The target is a ferrochelatase from Strongyloidoidea, possibly a single domain of the protein: MSSNNNVKIQSYLVYLKSLVSNHVKLPVNINSIKRTSKTGIIIINTGTPKSYGYWDLRRYLEEFLTDQRVIEISKFIWYPILYLFILPIRPFKKRNCYKSIWNMEKDESPLLTLSRNQCDKIIENLSSKIKSPFIVDWAFRYGPHNIEERINVLVNEGCDKLVILPLFPHYSQATVGGACDEVYRTMLKLRYQPALRIVPPYYKIEKYIEVIGNSVLKKLTNDNIPLEVLIFSYHGIPLKYSQKGDPYGYQCHETTEYITNYIKNIIEKEPSKYNPLPYTVTSYSSRFGPLEWLKPYTDDVVTNLGKKGCKSLGIISPSFHTDCLETWEELRDELGELFIKLSNGGNFVFIDSLNDTKDSIDLLCQLIDSNNF

The starting design was a 70-residue minibinder: DDDDEEELKEKILKMVSYLIKNDFDDDEIWDFAFYAASTGDLDEIEEYAKDIFDKDGNDNYDEFLDYVFN

Computed backbone of the complex, before any changes:
Amino acid sequence: MSSNNNVKIQSYLVYLKSLVSNHVKLPVNINSIKRTSKTGIIIINTGTPKSYGYWDLRRYLEEFLTDQRVIEISKFIWYPILYLFILPIRPFKKRNCYKSIWNMEKDESPLLTLSRNQCDKIIENLSSKIKSPFIVDWAFRYGPHNIEERINVLVNEGCDKLVILPLFPHYSQATVGGACDEVYRTMLKLRYQPALRIVPPYYKIEKYIEVIGNSVLKKLTNDNIPLEVLIFSYHGIPLKYSQKGDPYGYQCHETTEYITNYIKNIIEKEPSKYNPLPYTVTSYSSRFGPLEWLKPYTDDVVTNLGKKGCKSLGIISPSFHTDCLETWEELRDELGELFIKLSNGGNFVFIDSLNDTKDSIDLLCQLIDSNNF
Amino acid sequence: DDDDEEELKEKILKMVSYLIKNDFDDDEIWDFAFYAASTGDLDEIEEYAKDIFDKDGNDNYDEFLDYVFN
């Protein structure tokens, strides 16, 4: 009885050992991929050239001008024109614009400086609130630090969950659409795909309206020169994109309406603290080429106001969460100087984008939290 | 049609080349090139080019057409 039980147990153990001894070994170590449960958080923006040097600008322009989400033209016709004539010459024109706003201390674009600061401040804010492992990074659609590169880095660091925050409050195919395309293309290449959440456009989220509205209200206190007009300037898109179903123009008008109502309500509650509400106008900037874009054009509005006797003008650019070439060089500097000239020394107020302010970081963290796993 | 698209591309490249060689403003060249590539109608492209010459007070429009089409 007992010797039979011992033989059976030994036979069973011999069988089990044979399974281990003869087994094809699983990979011992995959050093390029950590197996930890982390959440990766990626803030996406348009991007910047590496420098304002000719070749860095040319490479940046090539990426931008070959994106079919931005340039919806036949490659057969467009690419010969682009590579033979535009790309060789255009960087010479653009370099002075980029140099005029360049962060000379760090030798980088302000978009890069502010993107890094946003990530650092988000880490600081979330570390006091969230105990789960997480990584915060930024990525650009164009230029260095691109979406594919940063997703791969985070996956290799053990992120099995990704929260993507496109820093575009309003949806357009040229912005959110193009950024999402690159995220999806990258995900399709991965053997082990992380779970994915993309933060929706936040153009009417209560916190966003409050943060933007409060930045405006700081310029409307009674110790400031009263504004006659406040332009809400949004990056333009071709009219054809709106006709094909882009909701962008409608979302921009809703943002202007919600911010204006928010400001109006605050001024009515504290009328001795604030100047009167300025006239508010929605307009669109940064069109290129001769095709029709969403109207009215910001440069036309500024020109007409200056010529027609406006003496005090403010501008804010809600579609730009982070300041860049299109806000500082175009709106603040070029259009500001134009208005002052045409109005014979009128008052011009540029209102900064949200950037990395405390209120901006509180908003970004709320958006991340609302879309976290 | 592939033959029509190739002919259009050839004419547009000649037009842009002429504007560059004759020192037209870079913004005018950019606007022309983008308009031409997006329009696909040679008559409209020629009309847009004529407007550029007229705006600049440039009398060489007939020379431009000769360069492109001959």

The site was largely hydrophobic. On the target, it included a helical stretch bearing F76, I77, W78, P80, I81, F85, I86 and I89, with the basic R90 and K93 at one end. Target L65 lay nearby, as did loops carrying I71, I73 and S74, and F288 through L291. The binder met this surface mainly with its first two helices. All structures and effects described here came from computational prediction, and none was measured.

Each variant was built on the incumbent, the best design up to that point, and compared with it. Changes always refer to binder residues.

The first variant was F34->Q, in helix 2. The phenylalanine lay among target I71, I73, W78, F288, P290 and L291. Predicted affinity decreased, and the complex could no longer be modelled with confidence. A polar amide was probably a poor substitute for a ring in such greasy surroundings.

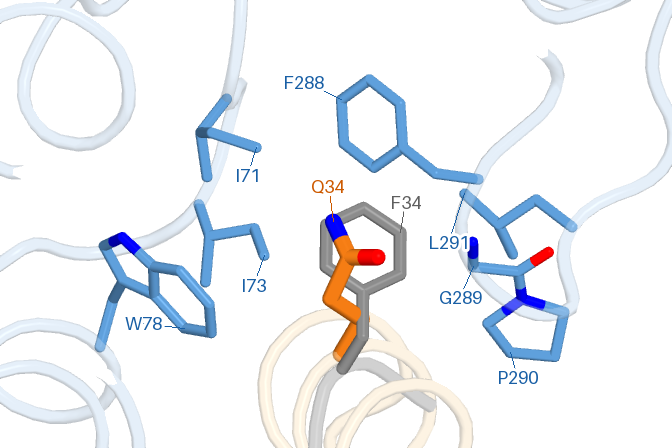
F34->Q with target I71, I73, W78 and F288 through L291; close-ups show the old side chain in gray, the new one in orange and target residues in blue. Each close-up shows one of several predicted models, with close polar atoms joined by dashes; only those that persist from model to model count as bonds in the text.

A37->E changed an alanine one turn along the same helix, which rested against target I73 and W78. This was predicted to be strongly deleterious, and no reliable binding mode emerged. Glutamate likely brought too much bulk, along with a charge that is costly to bury.

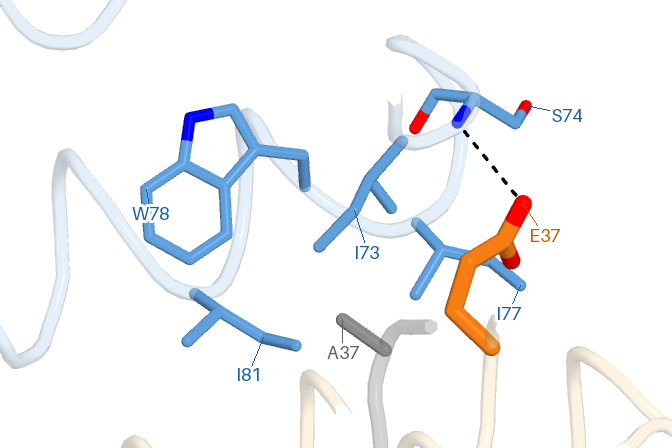
A37->E with target I73, S74, I77, W78 and I81.

Next came K9->T in helix 1 together with Y48->N in helix 3. The lysine had lain along target F76 and P80, and the tyrosine against target P290. The predicted effect was negative, with the binder's placement left uncertain. Both replacements offered less nonpolar surface, but either or both could have been responsible.

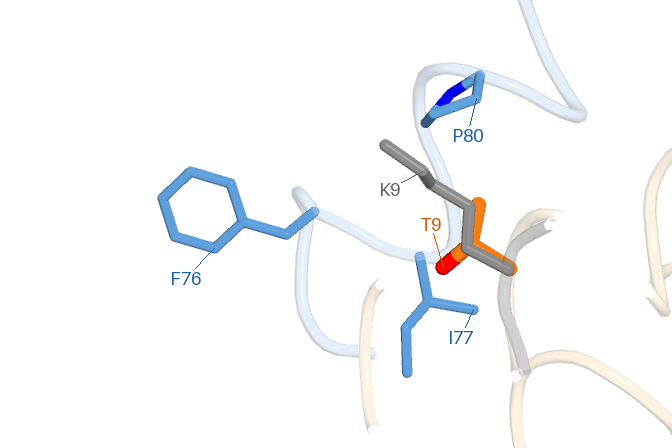
K9->T with target F76, I77 and P80.

S38->K replaced a helix 2 serine that touched target I73. The change was predicted to be neutral. Lysine kept that contact, reached target L291 and made a hydrogen bond to the backbone of target E72. The cost of ordering a long, flexible side chain may have offset these additions. The starting design remained the incumbent.

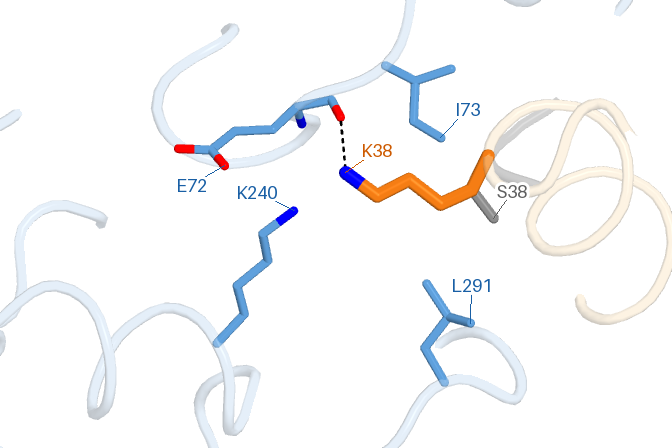
S38->K with target E72, I73, K240 and L291.

W30->N and A37->F were then made together in helix 2. The tryptophan had spanned target L65, W78, I86, R90 and F288, while the alanine faced target I73 and W78. Predicted affinity fell sharply, and the model found no convincing arrangement for the complex. Removing a large ring could have left a hollow, and adding one could have caused crowding, but the variant did not separate these effects.

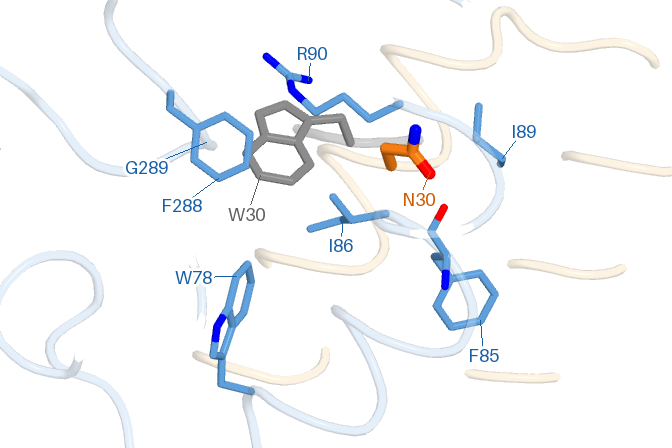
W30->N with target W78, F85, I86, I89, R90, F288 and G289.

Another variant combined F34->Y with N60->K. F34 sat between the target's I71, I73 and W78 and its loop residues F288, P290 and L291, whereas N60, in a binder loop, had no consistent contact with the target. The pair was computed to be favorable and became the incumbent. Tyrosine stayed against target I71, I73, P290 and L291, though no longer W78 or F288, and the lysine still made no lasting contact. An aromatic ring evidently remained acceptable at 34, but the contacts did not explain the gain, and neither change could claim it alone.

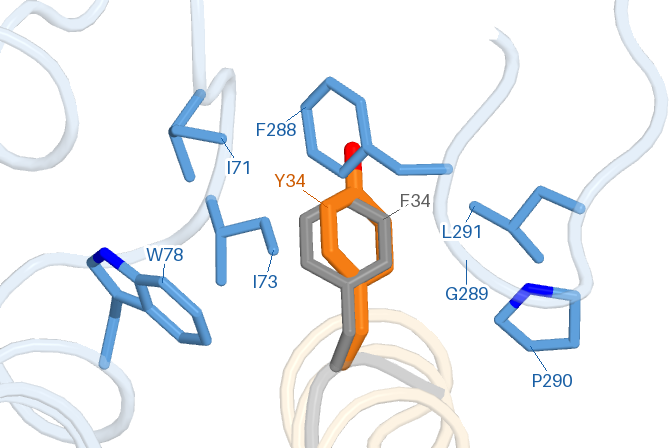
F34->Y with target I71, I73, W78 and F288 through L291.

A33->I was paired with the reversion Y34->F. The alanine, also in helix 2, only grazed target W78, I81 and I86, and the tyrosine contacted target I71, I73, P290 and L291. The predicted effect was strongly negative, with no trustworthy model of the bound state. Since phenylalanine had supported an interface in the starting design, crowding by isoleucine was the more plausible cause, although it was not tested separately.

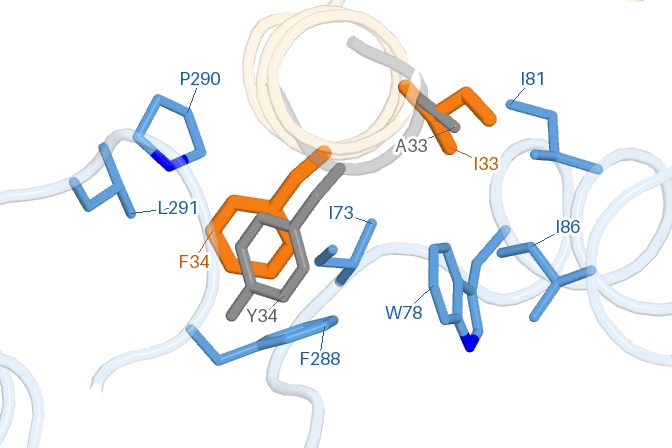
Y34->F and A33->I with target I73, W78, I81, I86, F288, P290 and L291.

E5->M, near the start of helix 1, came with S38->A. In the incumbent, the glutamate touched target F76 and the serine touched target I73. Predicted affinity was essentially unchanged. Methionine contacted target I77 as well as F76, and alanine still reached I73. Both positions appeared tolerant, unless opposing effects had cancelled, and neither change was kept.

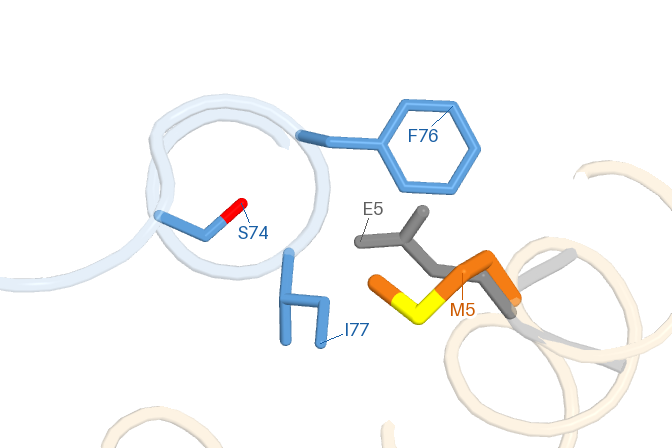
E5->M with target S74, F76 and I77.

I12->M altered a helix 1 residue that leaned on target I81. It was computed to be unfavorable. Methionine retained I81 and added target I77, so the contacts alone did not account for the decline. The stiffer, branched isoleucine may have fitted the space better or given more support to the binder's own fold.

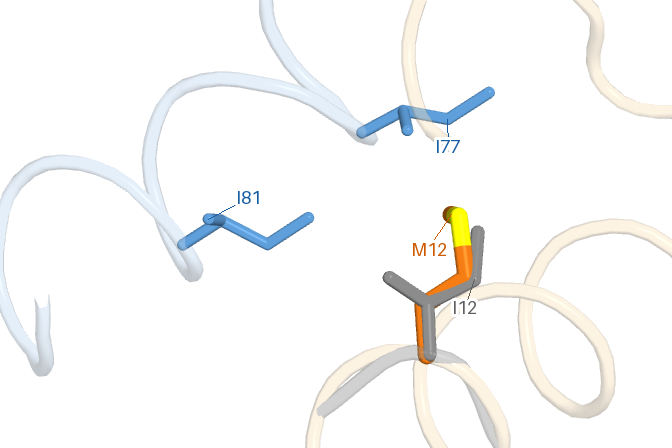
I12->M with target I77 and I81.

A33->N was a single change to the alanine lying just at the edge of contact with target W78, I81 and I86. Predicted affinity decreased steeply, and the binder had no well-defined position on the target. Asparagine is larger and more polar than alanine, and less suited to a helix, any of which could have hurt here.

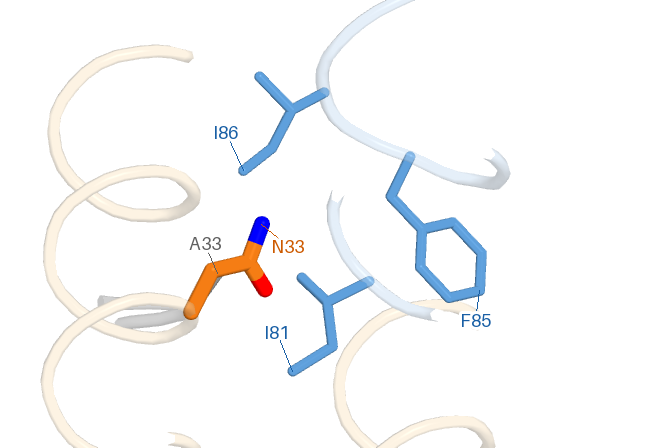
A33->N with target I81, F85 and I86.

A33->F put an aromatic ring in place of the same methyl group, facing the same target residues. This was predicted to be highly deleterious, again without a dependable complex. Polarity could not explain both this result and that of asparagine, so size was the simpler interpretation. The alanine's faint contacts probably did not signal room to spare.

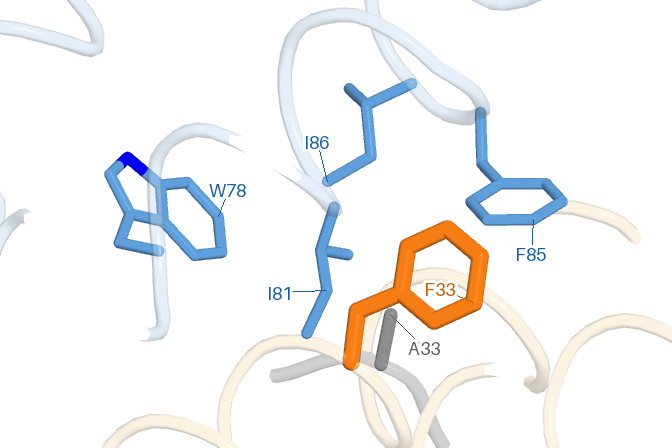
A33->F with target W78, I81, F85 and I86.

Back in helix 1, V16->L replaced a valine that contacted target F85. Predicted affinity increased, and the variant became the incumbent. Leucine touched both F85 and target I81. Elsewhere, binder D26 recovered a salt bridge to target R90 seen in the starting design, and binder W30 gained a hydrogen bond to the backbone of target F288. The longer side chain, which also favors helices more than valine does, may have filled a gap and settled the whole binder into place.

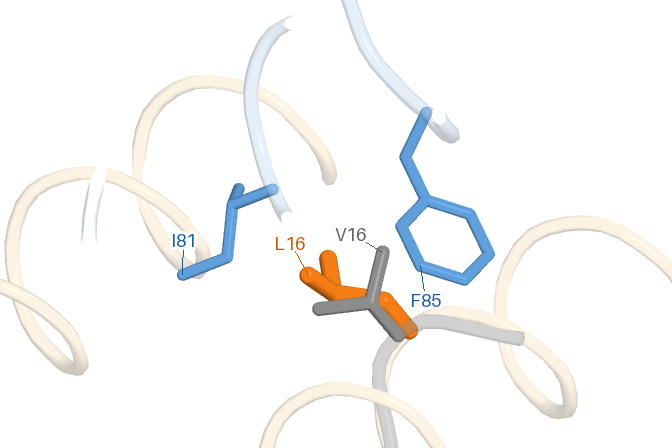
V16->L with target I81 and F85.

One turn further on, I20->V shortened an isoleucine that met target F85 and I89. The change was predicted to be beneficial and was carried forward. Valine held on to F85 but lost I89, so the contacts offered no direct explanation. Perhaps the smaller side chain let the helix sit more comfortably beside the newly installed binder L16.

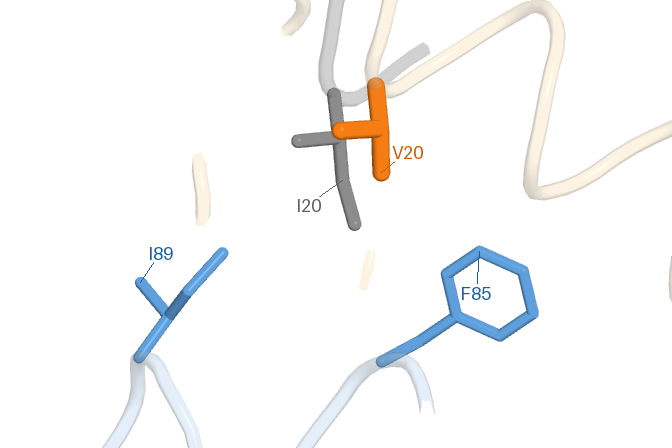
I20->V with target F85 and I89.

On this new incumbent, A33->L revisited the alanine that skimmed target W78, I81 and I86. It was computed to be very unfavorable, and the model could not settle on a bound structure. Leucine is both hydrophobic and at home in helices, which left bulk as the likeliest problem. Isoleucine, asparagine, phenylalanine and leucine were all larger than alanine, and all accompanied large predicted losses.

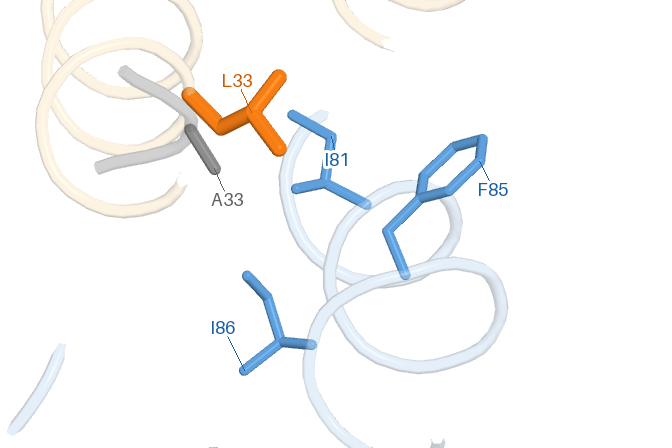
A33->L with target I81, F85 and I86.

W30->F was combined with S38->A. The tryptophan contacted target L65, W78, I86, R90 and F288 and donated a hydrogen bond to the F288 backbone, while the serine touched target I73. The predicted effect was negative. Phenylalanine kept the same neighbors and added target G289, which binder D31 now touched too, but the hydrogen bond was gone. Alanine stayed against I73. Binder E5 also lost its hydrogen bond to target S74, and binder A37 its contact with target W78. Suspicion fell on position 30, since S38->A had earlier been part of a neutral variant.

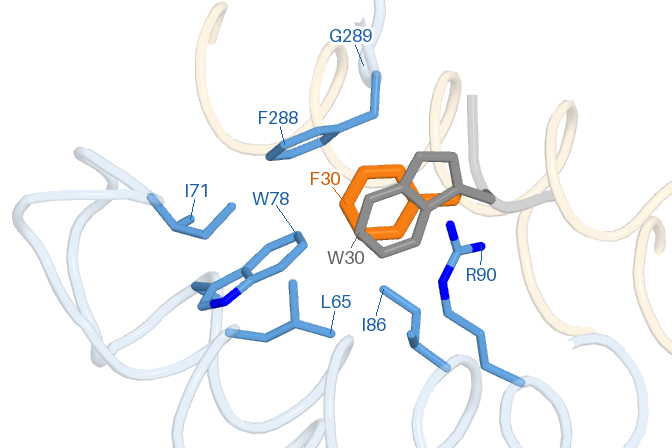
W30->F with target L65, I71, W78, I86, R90, F288 and G289.

W30->F was also made alone, replacing the same tryptophan with its broad contacts and its bond to target F288. Predicted affinity decreased, showing that this change was sufficient for a loss. The phenylalanine and binder D31 again reached target G289. At the far end of the interface, binder E5 lost target S74 and I77, and binder E6 lost target F76. Phenylalanine lacks the indole NH needed for the hydrogen bond, and its smaller ring may have let the binder shift enough to loosen helix 1.

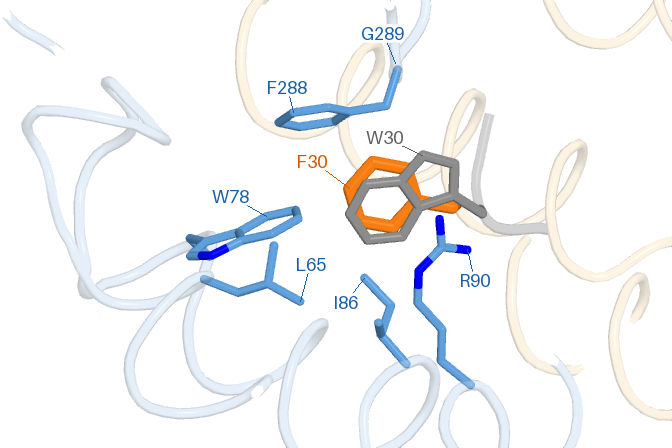
W30->F with target L65, W78, I86, R90, F288 and G289.

The best design overall carried V16->L, I20->V, F34->Y and N60->K. Its interface was modelled with confidence, and its predicted affinity was far higher than that of the starting design.

Its sequence was: DDDDEEELKEKILKMLSYLVKNDFDDDEIWDFAYYAASTGDLDEIEEYAKDIFDKDGNDKYDEFLDYVFN

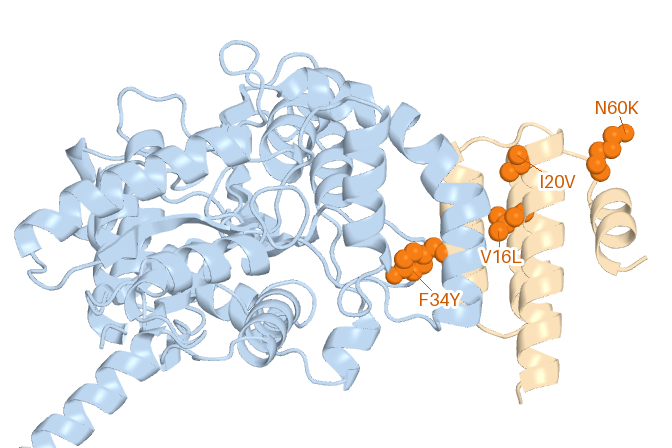
The whole final complex, with the target in pale blue, the binder in pale orange and side chains that differ from the start as orange spheres.

For this target, the predictions favored a binder whose second helix presents two aromatic side chains with small residues beside them. Position 30 preferred tryptophan, which covered the surface around target W78 and I86 and could bond to the F288 backbone. Position 34 suited tyrosine or phenylalanine, against target I71 and the P290 loop, but not glutamine. Alanine was favored at 33, where every larger residue tried accompanied a steep decline, and at 37, where glutamate and a variant containing phenylalanine did the same.

Along helix 1, the predictions favored closely fitted aliphatic side chains over target I81 and F85: isoleucine rather than methionine at 12, leucine at 16 and valine at 20. Binder L13 covered the same patch, and binder D26 and D27 paired with target R90, though these three were never varied. Shortening binder K9 and Y48 together was disfavored, while positions 5 and 38 seemed forgiving. The main things to avoid, by these predictions, were polar replacements amid the hydrophobic contacts, added bulk at the two alanines, and the assumption that touching more target residues makes a better design.